How does an antibody get a grip on a patch that is greasy in the middle and charged around the rim? That was the problem posed by this site on a winged helix family transcriptional regulator from Chloroflexota. Its helices and loops presented aromatic and aliphatic side chains that invited burial, right beside acidic and basic ones that needed either water or a partner. Every structure and outcome here came from a predictive model, and real binding may differ.

The target sequence, possibly a single domain of the protein: MIHAGDLVIDRERFLVTAHGHPVRLTFLEFNALWAIAEQDGRVISYEQLAESLWGDTAPDARRCLAVIVSRIRAKLGDQADVIDTVTRVGYRLAPSLAA

The starting antibody Fv: VH: DVQLQESGPSLVKPSQTLSLTCSVTGDSITNGYWSWIRKFPGNRLEYMGYVFYRGGTSYNPSLKSRISITRDTSKNQYYLDLNSVTTEDTATYYCANLFRLYWGQGTLVTVSA VL: DIVLTQSPATLSVTPGNSVSLSCRASQSLDFGLHWYQQKSHESPRLLIKYESRLASGIPSRFSGSGSGTDFTLSINSVETEDFGMYFCQQNDYPPFTFGGGTKLEIK

The predicted pose of the binder on its target:
């Protein structure tokens, strides 16, 4: 289980709550969020994240990840900022939330 | 080219354990979601479960007490064990990765006295 | 479990005509609806991924549409190699599930 600000990410139950309210993520969205969060504030590169999700780094991987992250952010609402984009590198938990 | 190949017995007696192997070539099973799926007579497909990186698993709750999916990354193989089988477990069994779009050819396993 | 209900169970068509196959989900899906073709004694072949995205190597006569609970696979100008089973599959929420299938056969 990972806590990131007001997010609680429960891998065993496949569940995310924001401010105690459930956020319904798809399988890919949840696993992307988990992979980012388990780095504990370190950057997961586009290549590492794509490999974690699909097992490859196809040429359009960055675009596909951007779509997934955009959908996560939309579903997180006011907690969208928990995912920080490190331009041209990858994603991380926002530095103020790593802990 | 990525290939998934199922292997194991084609006939298993009731109450025994059905054990299958998926051999993967052309891709590493270290990452990704490596699944077992079965097709019953009458064309109904059932997702059974997967093994994930670091050996994590997720199983269909209908099979949770009977199913085990494991892997051996040094052989690039992953395995299905289904305990206490009955004739209702007769099906074509597929190894698959539903996200990378790989399917094995399938192997028919008959459960019969 | 999310139930995927496909209709019709069997669809007879003359080559050259167009058809639509239906898949209805018991709960709303978000992206994770896929369409497969399976011919006798073959492995399933992915046609449409993420509701409407054509899979690599699939002819453009195949298309997917719909969202939420209602999804459609369309085949424009059916060819003889298109006959076989078609099923929808969801991987939004475990356990992943498949529809019961639609058999496409020559009229």

Let us mark the antibody's heavy and light chain residues with H: and L:, leaving the target's without a prefix. Numbering runs sequentially along each chain and follows no antibody scheme.

At the outset, the target's Phe27 sat among H:Tyr33, H:Tyr50, H:Phe99, L:Pro94 and L:Phe96. H:Phe52 met Arg11 on one flank, while the light chain stretched from Arg24 across to Val67, Arg71 and Lys75. A script chose the edits, and each candidate was compared with the template, meaning the best design up to that point.

## Candidate 1: H:Y33M

H:Y33M ranked worse than the template. In CDR-H1, H:Tyr33 had done two jobs, resting against Phe27 and hydrogen bonding to Asn31. The model could not place the edited antibody reliably, so there were no new contacts to inspect. Methionine has neither a ring nor a hydroxyl, and presumably could not serve both neighbours.

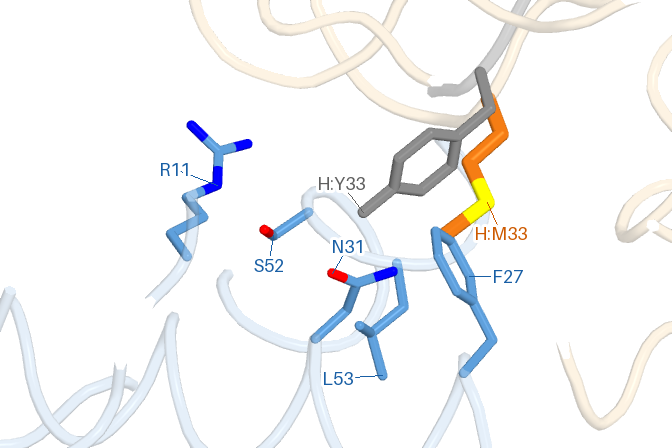
H:Y33M near target Arg11, Phe27 and Asn31, with the old side chain gray, the new one orange and the target's residues blue. Throughout, dashed lines are the polar contacts of just the one model drawn; a bond that most other predictions lack is treated as absent in the text.

## Candidate 2: L:Y93S

With L:Y93S, the design ranked worse. L:Tyr93, in CDR-L3, had lain against Arg24 and Thr26 in a target loop. Serine kept a hydroxyl but gave up the broad face that could cover them, a plausible reason why the predicted pose became uncertain.

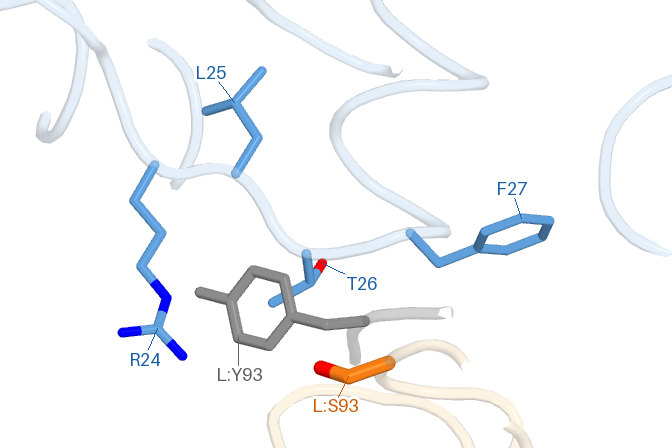
L:Y93S beside the target stretch from Arg24 to Phe27.

## Candidate 3: L:Y93N

L:Y93N, at the same position, also ranked worse, again without a trustworthy pose. Asparagine is larger than serine and can both donate and accept hydrogen bonds. Polarity alone, it seemed, could not replace a ring lying against Arg24 and Thr26.

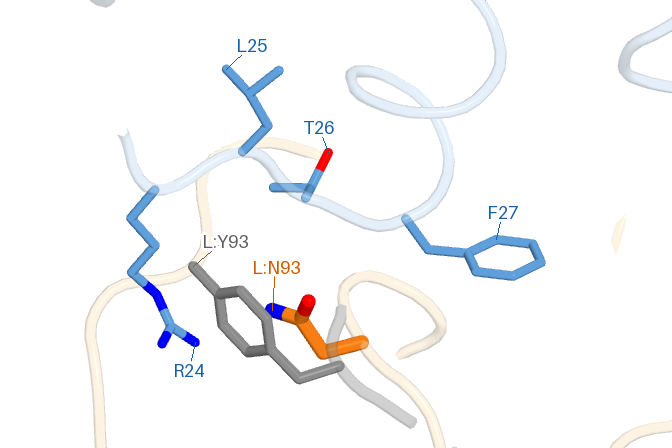
L:Y93N with target Arg24, Leu25, Thr26 and Phe27.

## Candidate 4: L:D30I

The CDR-L1 edit L:D30I ranked worse. L:Asp30 had occupied a mixed environment, forming a salt bridge with Lys75 while sitting close to the like charge of Glu29. Isoleucine would remove the repulsion and the attraction together, and put a hydrocarbon among charges. That was probably a poor trade, though no dependable structure emerged to confirm it.

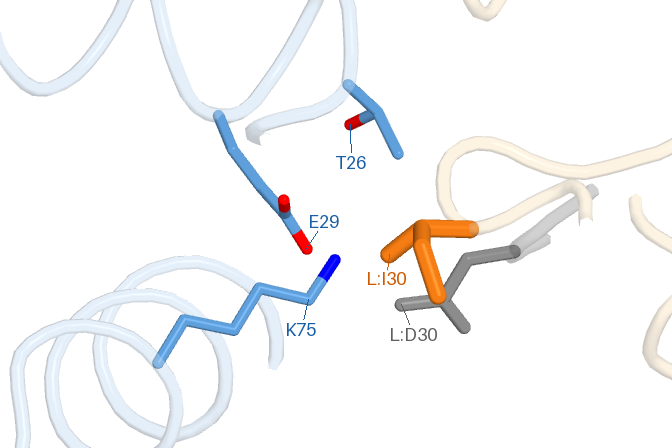
L:D30I laid onto the template's pose, near target Thr26, Glu29 and Lys75.

## Candidate 5: L:F96S

L:F96S gave a candidate that ranked worse. From CDR-L3, L:Phe96 had formed one wall around the target's Phe27. The new binding mode was unresolved, but a small polar serine would be expected to leave a gap against that ring.

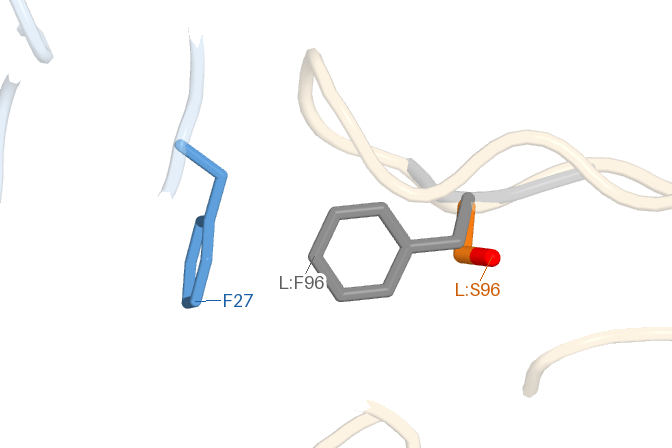
L:F96S laid onto the template's pose, next to target Phe27.

## Candidate 6: L:D92I + L:F96W

Together, L:D92I + L:F96W ranked worse. L:Asp92 had touched Thr26 and shared a backbone-to-backbone hydrogen bond with Phe27, the residue that L:Phe96 also contacted. Branched isoleucine might have disturbed the loop, or tryptophan might have crowded Phe27. With two edits and no credible pose, we could not separate these possibilities.

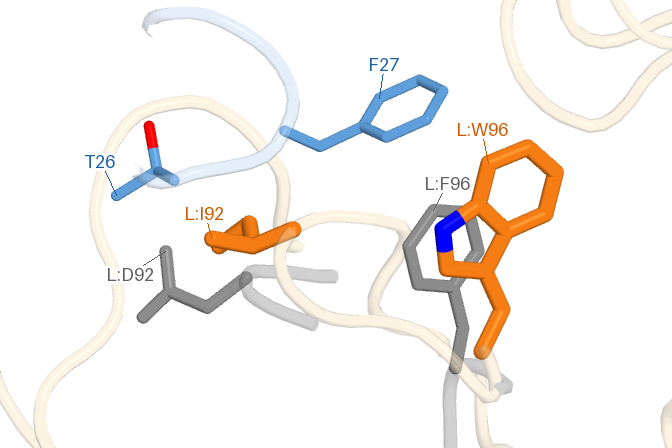
L:D92I + L:F96W beside target Thr26 and Phe27.

## Candidate 7: H:Y33A + H:R100M

The pair H:Y33A + H:R100M ranked worse and left the docking in doubt. Alanine removed the ring and hydroxyl that had met Phe27 and Asn31. In CDR-H3, H:Arg100 had lain along Trp54 and Gly55 and hydrogen bonded to the Trp54 backbone, and a methionine side chain cannot donate such a bond. Either loss could have been responsible.

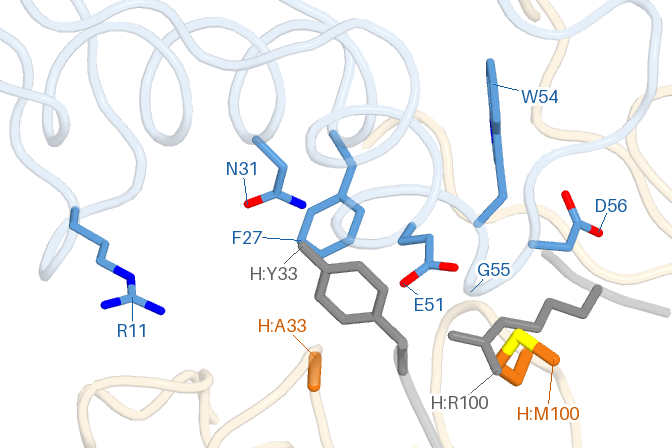
H:Y33A + H:R100M among target residues including Phe27, Asn31, Trp54 and Gly55.

## Candidate 8: L:F96Y

L:F96Y ranked worse. Just one hydroxyl had been added to the ring touching Phe27, yet the model no longer settled on a pose. Taken with the serine result, this suggested a snug, nonpolar spot with little tolerance for a hydroxyl group.

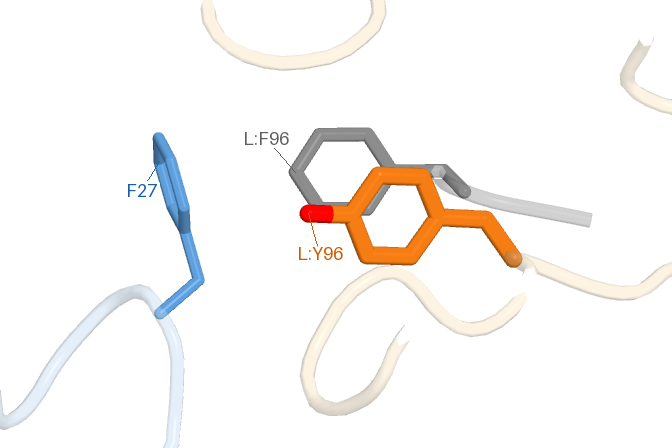
L:F96Y next to target Phe27.

## Candidate 9: H:F52L

H:F52L ranked far better and became the template. In CDR-H2, the phenylalanine had contacted Arg11, whereas leucine reached both Arg11 and Glu12.

Now look beyond the edit itself. H:Tyr33 gained packing and a hydrogen bond with Arg11, and H:Phe99 came against Asn31, while H:Tyr50 and L:Pro94 lost touch with Phe27. The smaller side chain apparently let the heavy chain settle more comfortably against the Arg11 flank, even at the price of some contact around Phe27.

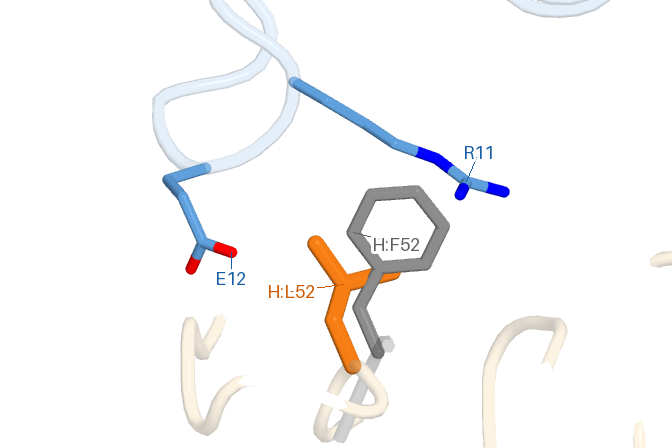
H:F52L near target Arg11 and Glu12, with the old binder laid onto the new pose.

## Candidate 10: H:R54D

Against this new template, H:R54D ranked worse. H:Arg54, also in CDR-H2, had only grazed Glu12, and the aspartate made no persistent contact with the target. So slight a contact explained little, although turning a positive charge negative near a glutamate may have cost some longer-range attraction.

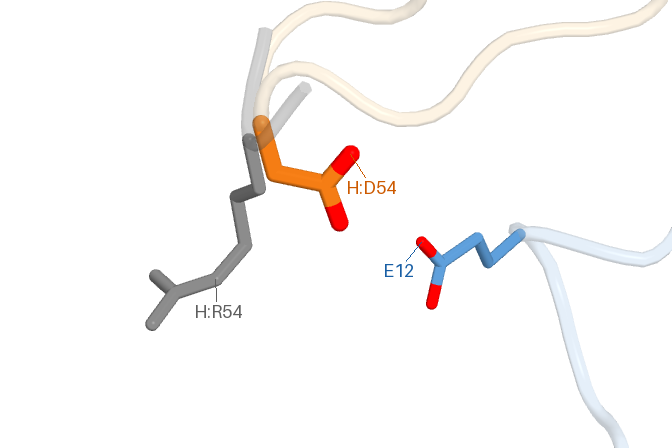
H:R54D near target Glu12.

## Candidate 11: L:D30E

L:D30E ranked better and was carried forward alongside H:F52L. In the template, L:Asp30 had by now changed partners, packing against Arg71 and forming its salt bridge there. Glutamate, one methylene longer, paired with Lys75 instead and touched Thr26, while Glu29 remained close by. Recalling the isoleucine result, we could infer that this position benefited from an acid, and that extra reach helped it find a comfortable pairing.

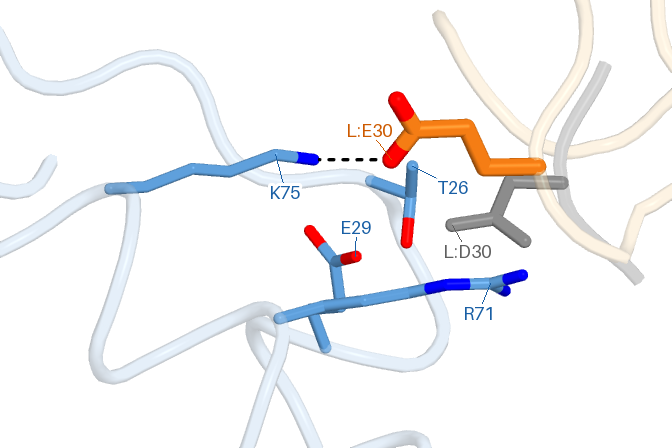
L:D30E among target Thr26, Glu29, Arg71 and Lys75.

## Candidate 12: H:L52W + L:Y93F

The combination H:L52W + L:Y93F ranked worse. Tryptophan kept the contact with Arg11 but lost Glu12, while L:Phe93 still covered Arg24 and Thr26.

The antibody also shifted on the target. H:Asn31 met Glu51, H:Tyr50 returned to Phe27, and H:Arg54 formed a salt bridge with Glu38. In exchange, the H:Gly56 backbone lost its hydrogen bond to Glu12, and H:Phe99 left Asn31 and Leu53. Renewed bulk at heavy position 52 would fit the earlier preference for leucine, but the missing tyrosine hydroxyl could also have contributed.

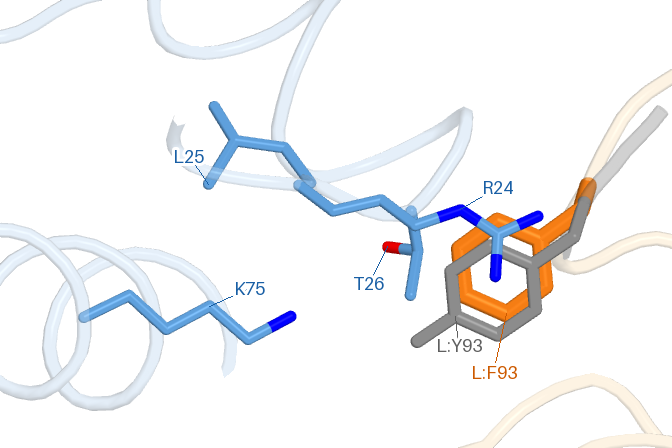
The L:Y93F edit near target Arg24, Thr26 and Lys75.

## Candidate 13: L:Y93W

On its own, L:Y93W ranked far worse. Where tyrosine had fitted against Arg24 and Thr26, tryptophan yielded no reliable complex. Since smaller polar residues had also fared poorly, the position appeared to call for a ring of a particular size, with the fused indole perhaps too wide.

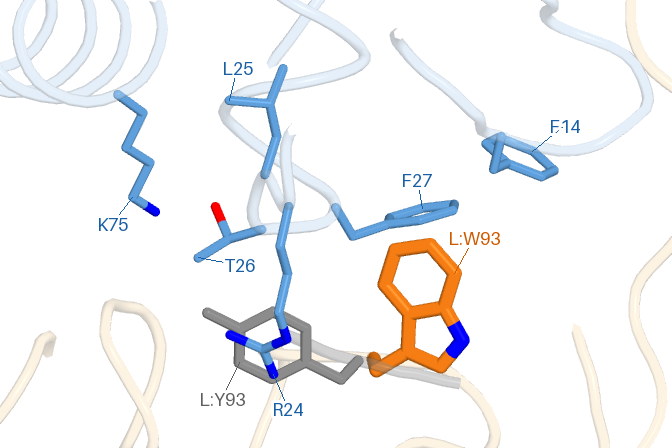
L:Y93W with target residues including Phe14, Arg24, Thr26 and Phe27.

## Candidate 14: L:Y50Q

For L:Y50Q, the result was a worse ranking. In CDR-L2, L:Tyr50 had spanned Leu28 and Trp54. Glutamine stayed against Trp54 and even added a hydrogen bond to it, but let go of Leu28. The new bond probably did not repay the lost hydrophobic cover, since an amide must give up bonds to water to make one.

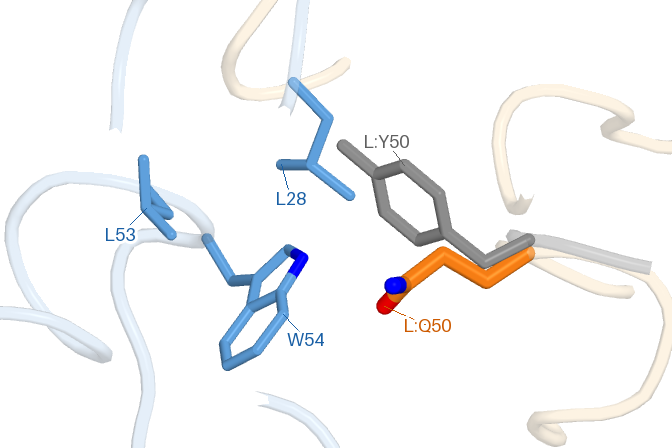
L:Y50Q beside target Leu28, Leu53 and Trp54.

## Candidate 15: H:Y53P + L:F31M

H:Y53P + L:F31M ranked better, and both edits were kept. At heavy position 53, in CDR-H2, neither tyrosine nor proline made lasting contact with the target. In CDR-L1, methionine retained the phenylalanine's packing against Leu28, Val67 and Ile68, but no longer touched Arg71.

The contacts alone did not account for the gain. Flexible methionine may have suited that aliphatic patch, or proline may have steadied its loop, and neither edit was tried separately.

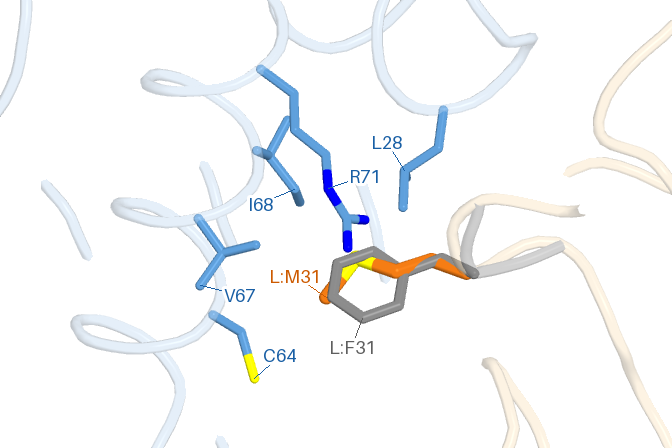
The L:F31M edit near target Leu28, Val67, Ile68 and Arg71.

## Where the design ended up

That candidate was the best overall. It carried H:F52L + H:Y53P + L:D30E + L:F31M, ranked far better than the starting antibody, and had a confidently predicted interface.

Its sequence: VH: DVQLQESGPSLVKPSQTLSLTCSVTGDSITNGYWSWIRKFPGNRLEYMGYVLPRGGTSYNPSLKSRISITRDTSKNQYYLDLNSVTTEDTATYYCANLFRLYWGQGTLVTVSA VL: DIVLTQSPATLSVTPGNSVSLSCRASQSLEMGLHWYQQKSHESPRLLIKYESRLASGIPSRFSGSGSGTDFTLSINSVETEDFGMYFCQQNDYPPFTFGGGTKLEIK

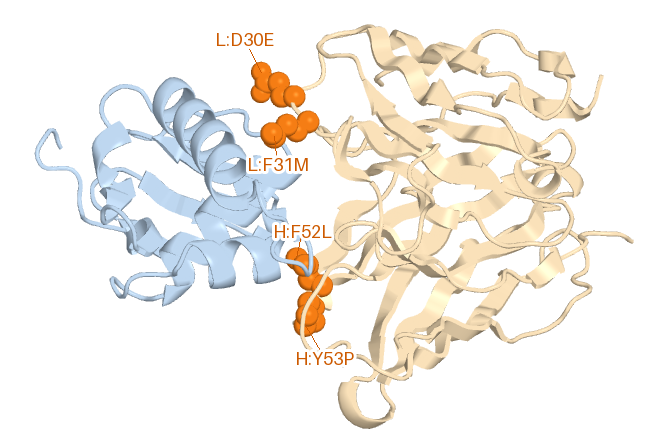
The whole final complex, with the target pale blue, the binder pale orange and the side chains that differ from the start as orange spheres.

## What this target asked of a binder

So what should we take away? The predictions favored an aromatic surround for Phe27, supplied by H:Tyr33, H:Phe99 and L:Phe96, with L:Asp92 bonding backbone to backbone. H:Tyr33 also hydrogen bonded to Arg11 and Asn31, while L:Tyr93 covered Arg24 and Thr26. Beside Arg11 and Glu12, the model preferred a compact leucine at heavy position 52.

Farther out, it favored hydrophobic cover, with L:Tyr50 over Leu28 and Trp54 and L:Met31 against Leu28, Val67 and Ile68. At the rim, it preferred L:Glu30 reaching Lys75. The final model also had H:Arg100 bonding to the backbone of Glu51 and Ser52, and L:Lys49 and L:Arg53 pairing with Asp56, though none of those three was tested alone.

The predictions argued against shrinking or enlarging the ring at light position 93, putting a hydroxyl at light position 96, and giving up the tyrosines at heavy position 33 or light position 50. They also disfavored removing the acid at light position 30 or introducing one at heavy position 54. Above all, they favored keeping the central rings and adjusting the size and reach of the side chains around them.